A nanobody against the AlpA regulator of Paraburkholderia

The surface this nanobody covers is made of short helices and a stretch of loop and strand between them, offering hydrophobic side chains, exposed backbone and several charges. It belongs to the putative DNA-binding transcriptional regulator AlpA from Paraburkholderia, and the sequence may be just one domain of that protein. All structures here are predicted, and every verdict on binding is computed from them rather than measured.

Target: MDGYAKALEKRNRTINLDSDERLRIIDVLQVLKVSKSTFFDGIKSGRYPAADGRDGRMPFWRTSTIKPYARNAGGEQ

Starting nanobody: QVQLVESGGGSVQAGGSLRLSCAASGSGSRLTTMGWYRQAPGKQRELVAAINSDGRTLYADFVKGRFTISRDNAKNTVYLQMNSLKPEDTAVYYCKANYIPYDGDPVGLAYWGQGTQVTVSS

The predicted pose of the binder on its target:
Amino acid sequence: MDGYAKALEKRNRTINLDSDERLRIIDVLQVLKVSKSTFFDGIKSGRYPAADGRDGRMPFWRTSTIKPYARNAGGEQ
Amino acid sequence: QVQLVESGGGSVQAGGSLRLSCAASGSGSRLTTMGWYRQAPGKQRELVAAINSDGRTLYADFVKGRFTISRDNAKNTVYLQMNSLKPEDTAVYYCKANYIPYDGDPVGLAYWGQGTQVTVSS
């Protein structure tokens, strides 16, 4: 993930959480507005969801999985 | 490998109650969060409720206190008590469990059950 900053520079896109798409980690960090380390720590602690699957070696999260965490949904720890 | 088996679905009249159960088998000690999603025909799958191994919970806004999620860590089983059911709650309900296979895995993997139908008649 050392390429995270470079990927962010190359990916300036709007993510529609109501569409059914597969988000890469860079997209998830953009939506949640958290650092990579905060996201990974949150997955370990249960604050954030584990990956829904992988495309090849690349983990993905579906938009429906991420949506509850992006809008200050209730119950967040 | 983790397998999730849901039970407790069925048909009920509006205002009624159902209790869903989901038992995880396999490497259950490495489960962090378990929960429930639902999907009605033609709609996106949506979170209903989630619960961590330490008991912290998250509920979707539409739940509005009608559903209660709970967890028995010894049995690796999560429950969803659904009260005051409405026709809008009609959907297939899916159990989900987040699995972290080892300490070095930063993202883990979610496992899903096959789903159980809940039908609420007006």
């Amino acid at each position: 993930m050392d390429g995270y900053a470079k990927a962010l520079e190359k990916r300036n896109r709007t993510i529609n959480l109501d569409s059914d798409e597969r988000l890469r980690i860079i997209d998830v960090l953009q939506v949640l507005k958290v650092s990579k380390s905060t996201f990974f720590d949150g997955i370990k602690s249960g604050r954030y969801p584990a990956a829904d699957g992988r495309d090849g070696r690349m983990p993905f999260w579906r938009t429906s999985t991420i949506k509850p965490y992006a809008r200050n949904a209730g119950g967040e720890q | 490998q983790v397998q999730l088996v849901e039970s407790g679905g069925g048909s009920v009249q509006a205002g009624g109650s159902l209790r869903l159960s989901c038992a995880a088998s396999g490497s259950g000690s490495r489960l962090t969060t378990m929960g429930w999603y639902r999907q009605a025909p033609g709609k996106q799958r949506e979170l209903v409720a989630a619960i961590n191994s330490d008991g912290r919970t998250l509920y979707a806004d539409f739940v509005k206190g009608r559903f209660t999620i709970s967890r028995d860590n010894a049995k690796n089983t999560v429950y969803l008590q659904m009260n005051s059911l409405k026709p809008e709650d009609t959907a297939v309900y899916y159990c989900k469990a987040n699995y972290i296979p080892y300490d070095g895995d930063p993202v883990g993997l979610a496992y899903w059950g096959q789903g159980t139908q809940v039908t609420v008649s007006s």

Residues are numbered sequentially along each chain, not by an antibody scheme. At the start, the binder's CDR3 lays Pro106 against target Phe40 and seats Val107 among target Phe40, Ile43, Ala51, Pro59 and Trp61. Binder Val107 and Ala110 form backbone hydrogen bonds with target Ala51. CDR1 and CDR2 meet target Gly46, while the framework rests against target Ser64 and Pro68. Each round makes swaps in the template, the best binder up to that point.

In round 1, the p.Thr33Ser/p.Leu58Lys variant is predicted to recognize the target better. In CDR2, Leu58 only grazed target Tyr69, whereas Lys58 lies along target Pro68 and Tyr69 and hydrogen-bonds to the Pro68 backbone. Lysine suits such a site, having a hydrocarbon stem and a polar tip. In CDR1, Ser33 gives up the threonine's hydrogen bond to target Gly46, while binder Asn98 gains one to the backbone of target Ala50. Both swaps enter the template.

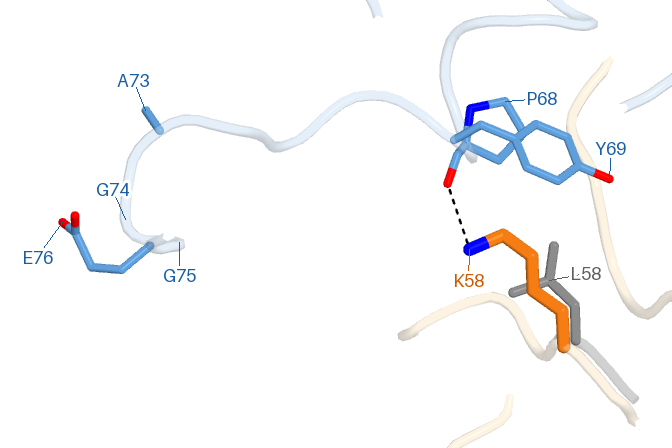
The p.Leu58Lys swap near target Pro68 and Tyr69, with the old side chain gray, the new one orange and target residues blue. Each close-up shows one of several predicted models, with close polar atoms joined by dashes; the text follows the consensus of the predictions, so the two can differ.

Round 2 brings p.Ala110Lys, and judged against the template, the modelled hold on the target is far looser. Ala110, in CDR3, bonded backbone to backbone with target Ala51; with lysine, no reliable complex emerges. Backbone pairing brings two chains close, which probably leaves little room for a long side chain.

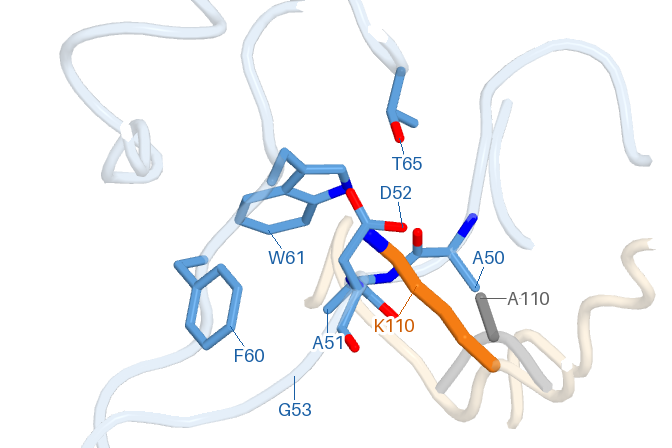
The p.Ala110Lys variant laid onto the earlier design's pose, near target Ala50, Ala51 and Asp52.

Next to the template, round 3's p.Pro106Thr/p.Leu109Asp variant is predicted to bind much worse. Asp109 trades the leucine's contact with target Gly53 for a salt bridge to target Arg54. Thr106, however, loses the proline's contact with target Phe40 and merely brushes Ile43. Proline both fits against aromatic rings and stiffens a loop, so its loss is a plausible cause, though the swaps are not separated.

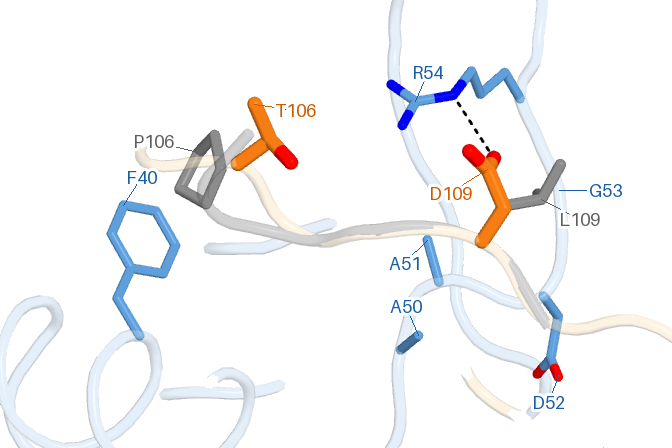
The p.Pro106Thr/p.Leu109Asp swaps with target Phe40, Gly53 and Arg54.

In round 4, p.Asn52Tyr/p.Ala110Trp severely compromises predicted affinity. CDR2's Asn52 sat against target Gly46, and Ala110 paired with target Ala51, but the variant cannot be placed with confidence. Both swaps put large rings near target backbone, and either could crowd it.

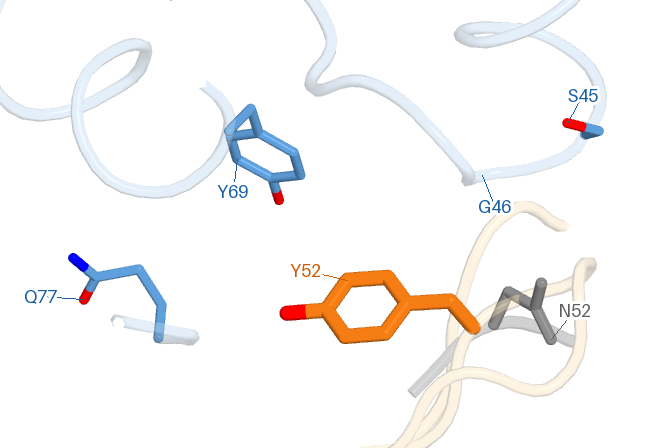
The p.Asn52Tyr swap near target Ser45, Gly46 and Tyr69.

In round 5's p.Lys58Leu/p.Leu109Tyr variant, modelled recognition is poorer. Leu58 still lies against target Pro68 and Tyr69 but cannot make the lysine's hydrogen bond. Tyr109 rests on target Arg54, where leucine met Gly53. Elsewhere, framework contacts shift, and binder Gln44 and Asn98 lose hydrogen bonds to the backbones of target Leu17 and Ala50. The missing lysine tip may explain the decline, though this pair alone cannot show it.

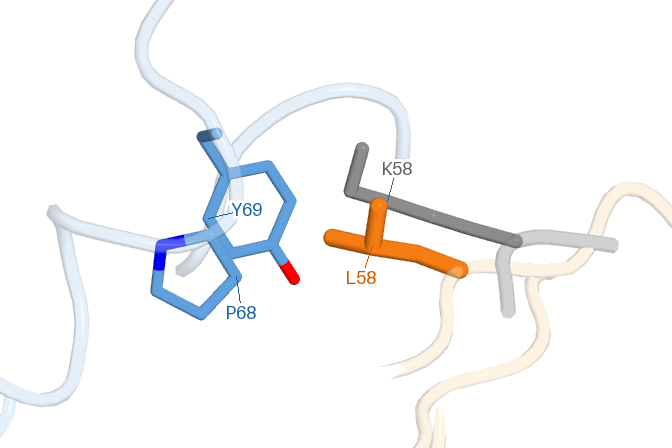
The p.Lys58Leu swap beside target Pro68 and Tyr69.

Round 6 tests p.Val107Leu, whose predicted hold is far looser than the template's. Valine filled the hydrophobic pocket around target Phe40, Ile43 and Trp61 while its backbone bonded to Ala51. Leucine yields no dependable binding position. It is just one carbon larger and branches farther from the backbone, so the pocket appears to select for shape as well as hydrophobicity.

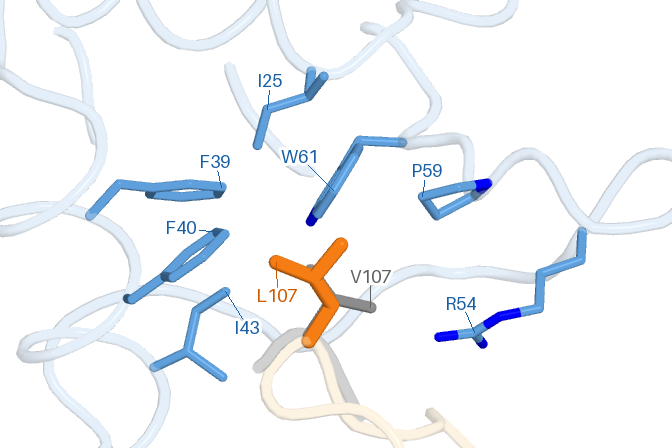
The p.Val107Leu swap among target Phe40, Ile43, Pro59 and Trp61.

The p.Thr32Ser variant of round 7 is expected to bind worse than the template. Thr32, in CDR1, skimmed target Ile43 through Gly46, and serine does much the same without reaching Ser45. Such faint contacts do not explain the loss; the threonine's methyl group may help shape the loop.

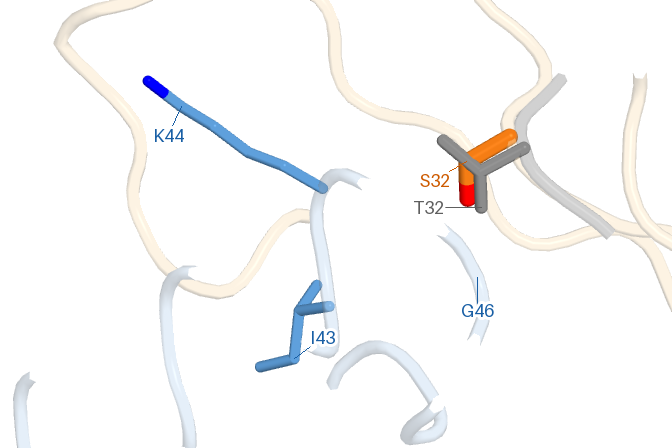
The p.Thr32Ser swap near target Ile43, Lys44 and Gly46.

In round 8, p.Lys58Ile compromises computed affinity. Like leucine, isoleucine keeps contact with target Pro68 and Tyr69 but has no donor for the Pro68 backbone. Binder Gln44 again loses its bond to target Leu17. With position 58 changed alone, the inference is stronger that nonpolar contact does only part of the lysine's job.

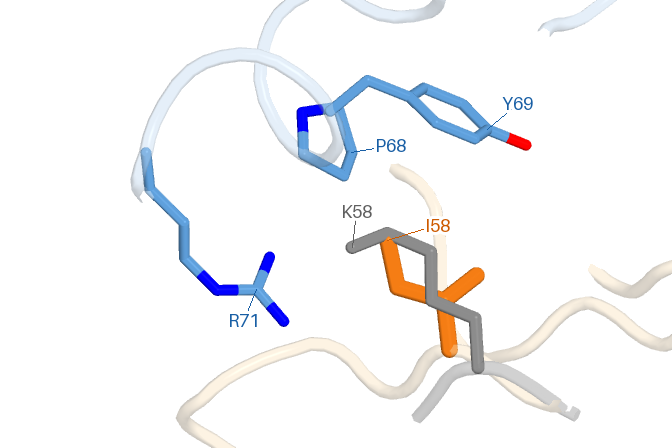
The p.Lys58Ile swap with target Pro68, Tyr69 and Arg71.

In round 9's p.Asn52His/p.Asn98Leu/p.Ala110Phe variant, predicted recognition is far poorer, and no trustworthy complex forms. Asn98, in CDR3, lay against target Pro49 and Ala50 and hydrogen-bonded to the Ala50 backbone, which a leucine side chain cannot do. The other swaps add rings where the template meets target Gly46 and Ala51. The blame cannot be divided, but a larger residue at 110 again accompanies a steep loss.

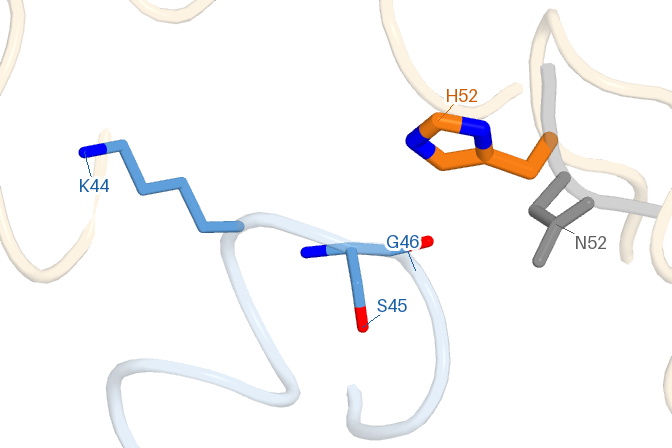
The p.Asn52His swap near target Lys44, Ser45 and Gly46.

Round 10 combines p.Ser33Thr/p.Arg56Tyr/p.Gly108Ser, and the modelled hold is much looser than the template's. The binder's position becomes uncertain. Previously, CDR2's Arg56 had no stable target contact, Ser33 grazed target Gly46, and Gly108 lightly touched target Ala50, Ala51 and Arg54. Threonine at 33 was compatible with the starting complex, so suspicion leans toward position 108, where glycine may permit a backbone shape that serine resists.

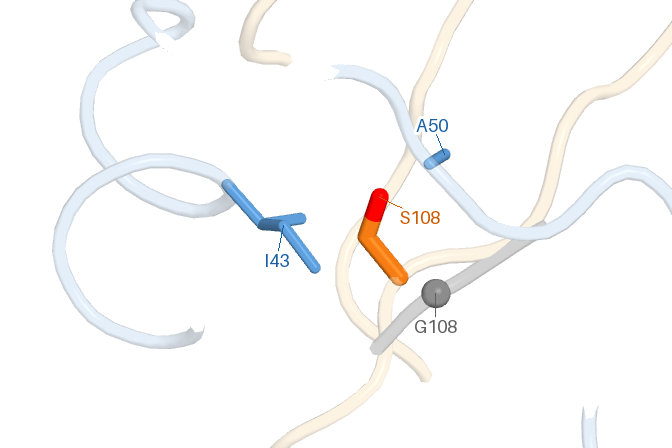
The p.Gly108Ser swap near target Ile43 and Ala50.

Next to the template, round 11's p.Ser33Arg/p.Leu109Phe variant is predicted to bind far worse. Ser33 and Leu109 bordered target Gly46 and Gly53 respectively, and their replacements give no credible complex. Since tyrosine at 109 still allowed one, the long, charged arginine is the likelier obstacle, though it is not tested alone.

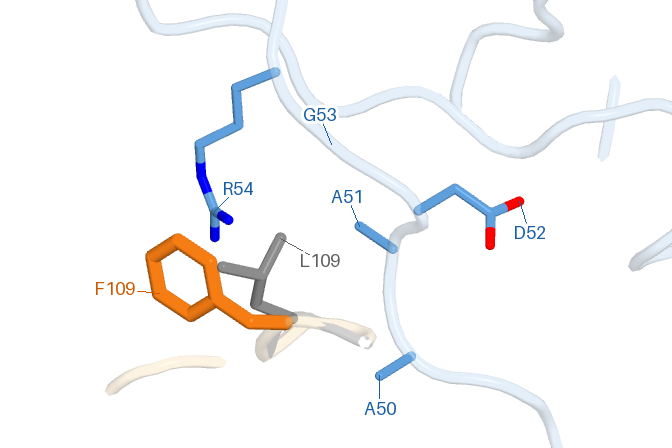
The p.Leu109Phe swap beside target Asp52, Gly53 and Arg54.

In round 12, p.Lys58Tyr sharply reduces predicted affinity. The ring touches target Tyr69 and Gln77 but abandons Pro68, hydrogen bond included. Other contacts rearrange: binder Asp61 gains a salt bridge to target Arg71, and binder Gln44 leaves target Ser64 for Ser19. These gains do not compensate, suggesting that the stiff ring disturbs a fit that flexible lysine allows.

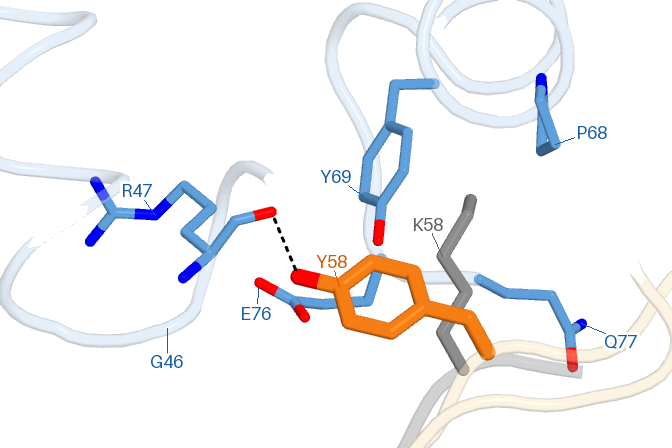
The p.Lys58Tyr swap with target Pro68, Tyr69 and Gln77.

In round 13's p.Asn52His/p.Asp105Tyr/p.Gly108Trp variant, computed recognition is much poorer, with no settled binding position. Tyr105 removes the charge with which CDR3's Asp105 formed a salt bridge to target Arg54. Trp108 puts the largest side chain where there was none, and His52 enlarges the residue facing target Gly46. Any of them could be responsible.

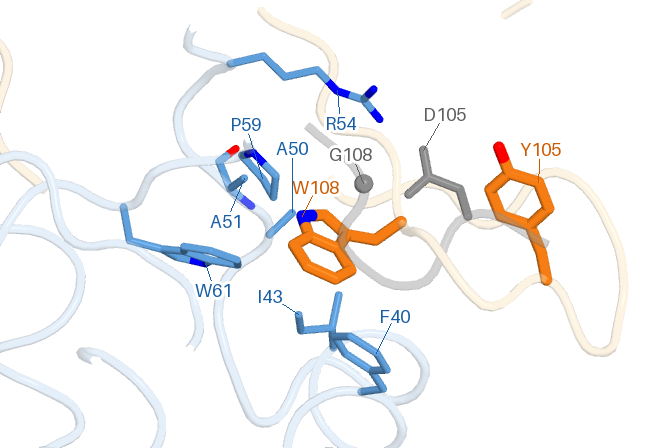
The p.Asp105Tyr/p.Gly108Trp swaps near target Phe40, Ala51 and Arg54.

Round 14 introduces p.Leu109Glu, and the predicted hold is neither firmer nor looser, so the template stays. Glutamate loses the leucine's contact with target Gly53 and only skims Ala50, Ala51 and Arg54. The leucine thus seems dispensable, and the tolerance of an acid here points further toward the proline's loss as the trouble in round 3.

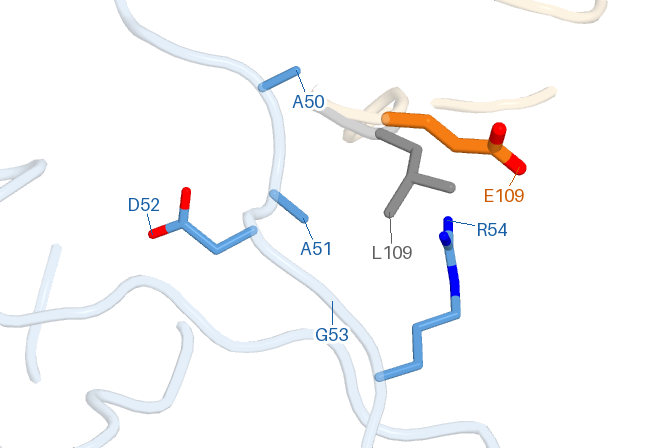
The p.Leu109Glu swap near target Ala50, Ala51 and Arg54.

The p.Arg56Gln/p.Ala110Ile variant of round 15 is expected to bind far worse than the template, and cannot be positioned reliably. Arg56 had no lasting partner on the target, whereas Ala110 paired with target Ala51. Branched isoleucine probably obstructs that pairing, in keeping with the results for lysine, tryptophan and phenylalanine.

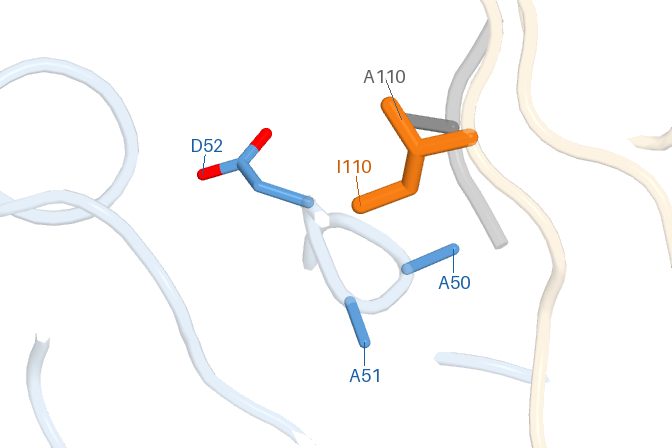
The p.Ala110Ile swap laid onto the earlier design's pose, beside target Ala50, Ala51 and Asp52.

In round 16, p.Asp103Ser/p.Leu109Tyr/p.Ala110Ser boosts predicted affinity. Ser110 preserves the backbone pairing with target Ala51, and adds hydrogen bonds to that residue's backbone and to target Asp52. Serine appears small enough to fit while supplying a useful hydroxyl. Tyr109 exchanges contact with target Gly53 for Arg54, whose flat, charged end suits an aromatic partner. Position 103 has no consistent target contact before or after, and binder Arg30 gains a hydrogen bond to the backbone of target Lys44. No single swap can take the credit, and all three join the template.

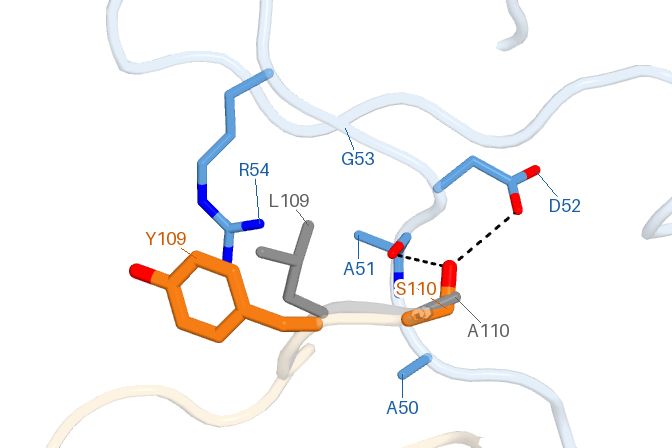
The p.Leu109Tyr/p.Ala110Ser swaps with target Ala51, Asp52 and Arg54.

In round 17's p.Arg56Tyr/p.Ile100Thr/p.Asp105Leu variant, modelled recognition is far poorer. Tyr56 replaces an arginine that now sits near the like charge of target Arg47, and both touches and hydrogen-bonds to that residue. But in CDR3, Thr100 loosens the isoleucine's contact with target Lys44, and Leu105 forfeits the salt bridge to target Arg54. Binder Gly108 also loses its backbone bond to that arginine, and Val107 slips off target Ile43. The CDR3 losses seem to outweigh the local gain.

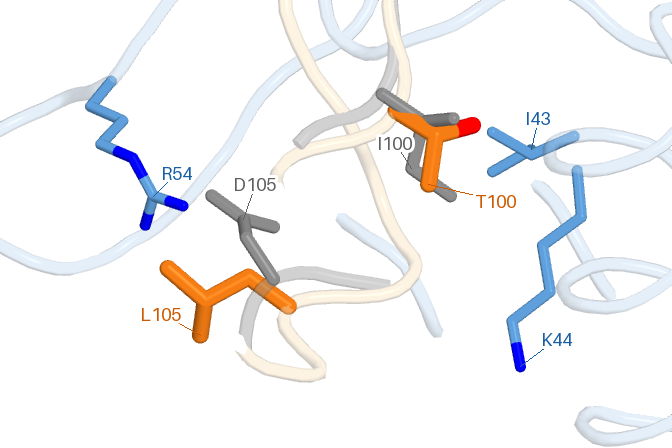
The p.Ile100Thr/p.Asp105Leu swaps with target Ile43, Lys44 and Arg54.

Round 18 tests p.Arg56Asn, whose predicted hold is about as firm as the template's, and it is not kept. Asparagine removes the positive charge near target Arg47 but finds no steady partner. Any repulsion there apparently costs little.

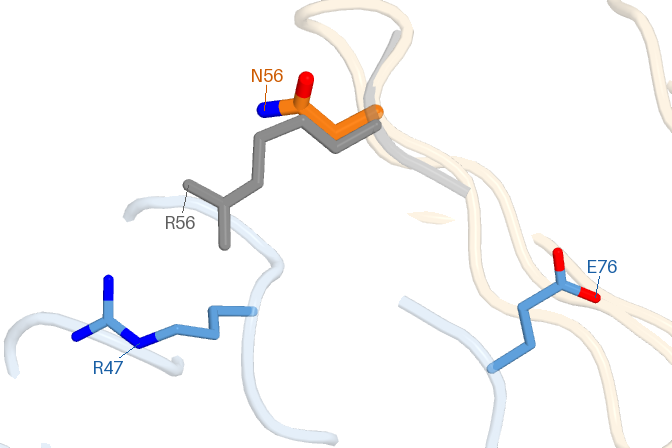
The p.Arg56Asn swap near target Arg47 and Glu76.

Next to the template, round 19's p.Ser29Phe variant is predicted to bind better, and the swap is kept. Neither residue at this CDR1 position makes a persistent target contact, so contacts do not explain the gain. An effect on the loop's shape is possible.

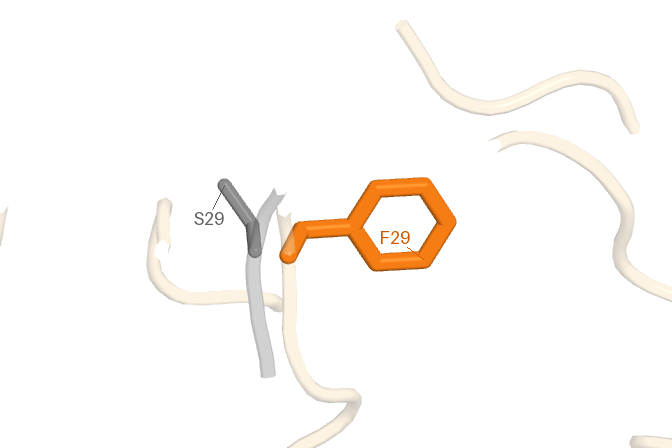
The p.Ser29Phe swap, with no target residue close enough to be drawn.

The best design overall carries p.Ser29Phe/p.Thr33Ser/p.Leu58Lys/p.Asp103Ser/p.Leu109Tyr/p.Ala110Ser. It is predicted to bind far better than the starting nanobody, and its interface is modelled with confidence. Here target Asp52 forms a salt bridge with binder Lys96, while its bond to Ser110 is no longer evident.

Final nanobody: QVQLVESGGGSVQAGGSLRLSCAASGSGFRLTSMGWYRQAPGKQRELVAAINSDGRTKYADFVKGRFTISRDNAKNTVYLQMNSLKPEDTAVYYCKANYIPYSGDPVGYSYWGQGTQVTVSS

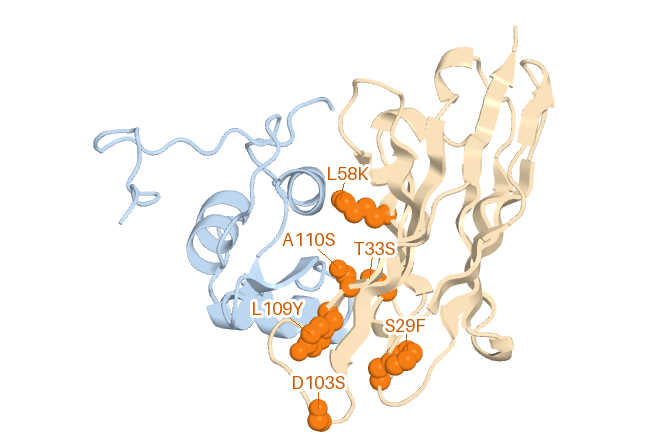
The whole final complex, with the target pale blue, the binder pale orange and side chains that differ from the start as orange spheres.

The predictions favor a binder whose CDR3 fits closely from the hydrophobic pocket to the neighboring strand. The pocket around target Phe40, Ile43, Pro59 and Trp61 prefers valine to leucine at binder position 107. Position 110 needs a small residue, alanine or serine, to pair with target Ala51. On evidence from combined swaps, it is also best to keep Pro106 against target Phe40, an acid at 105 for target Arg54, and glycine at 108. Position 109 is more permissive, accepting leucine, glutamate or tyrosine.

Beyond CDR3, the models favor lysine at binder position 58, with its stem along target Pro68 and Tyr69 and its tip bonded to backbone, and threonine over serine at 32. Phenylalanine at 29 helps for reasons unknown, and position 56 takes arginine or asparagine about equally. What the predictions warn against is bulk at 107 or 110, a hydrophobic or aromatic replacement for Lys58 and, less certainly, larger residues at 33 and 52 beside target Gly46.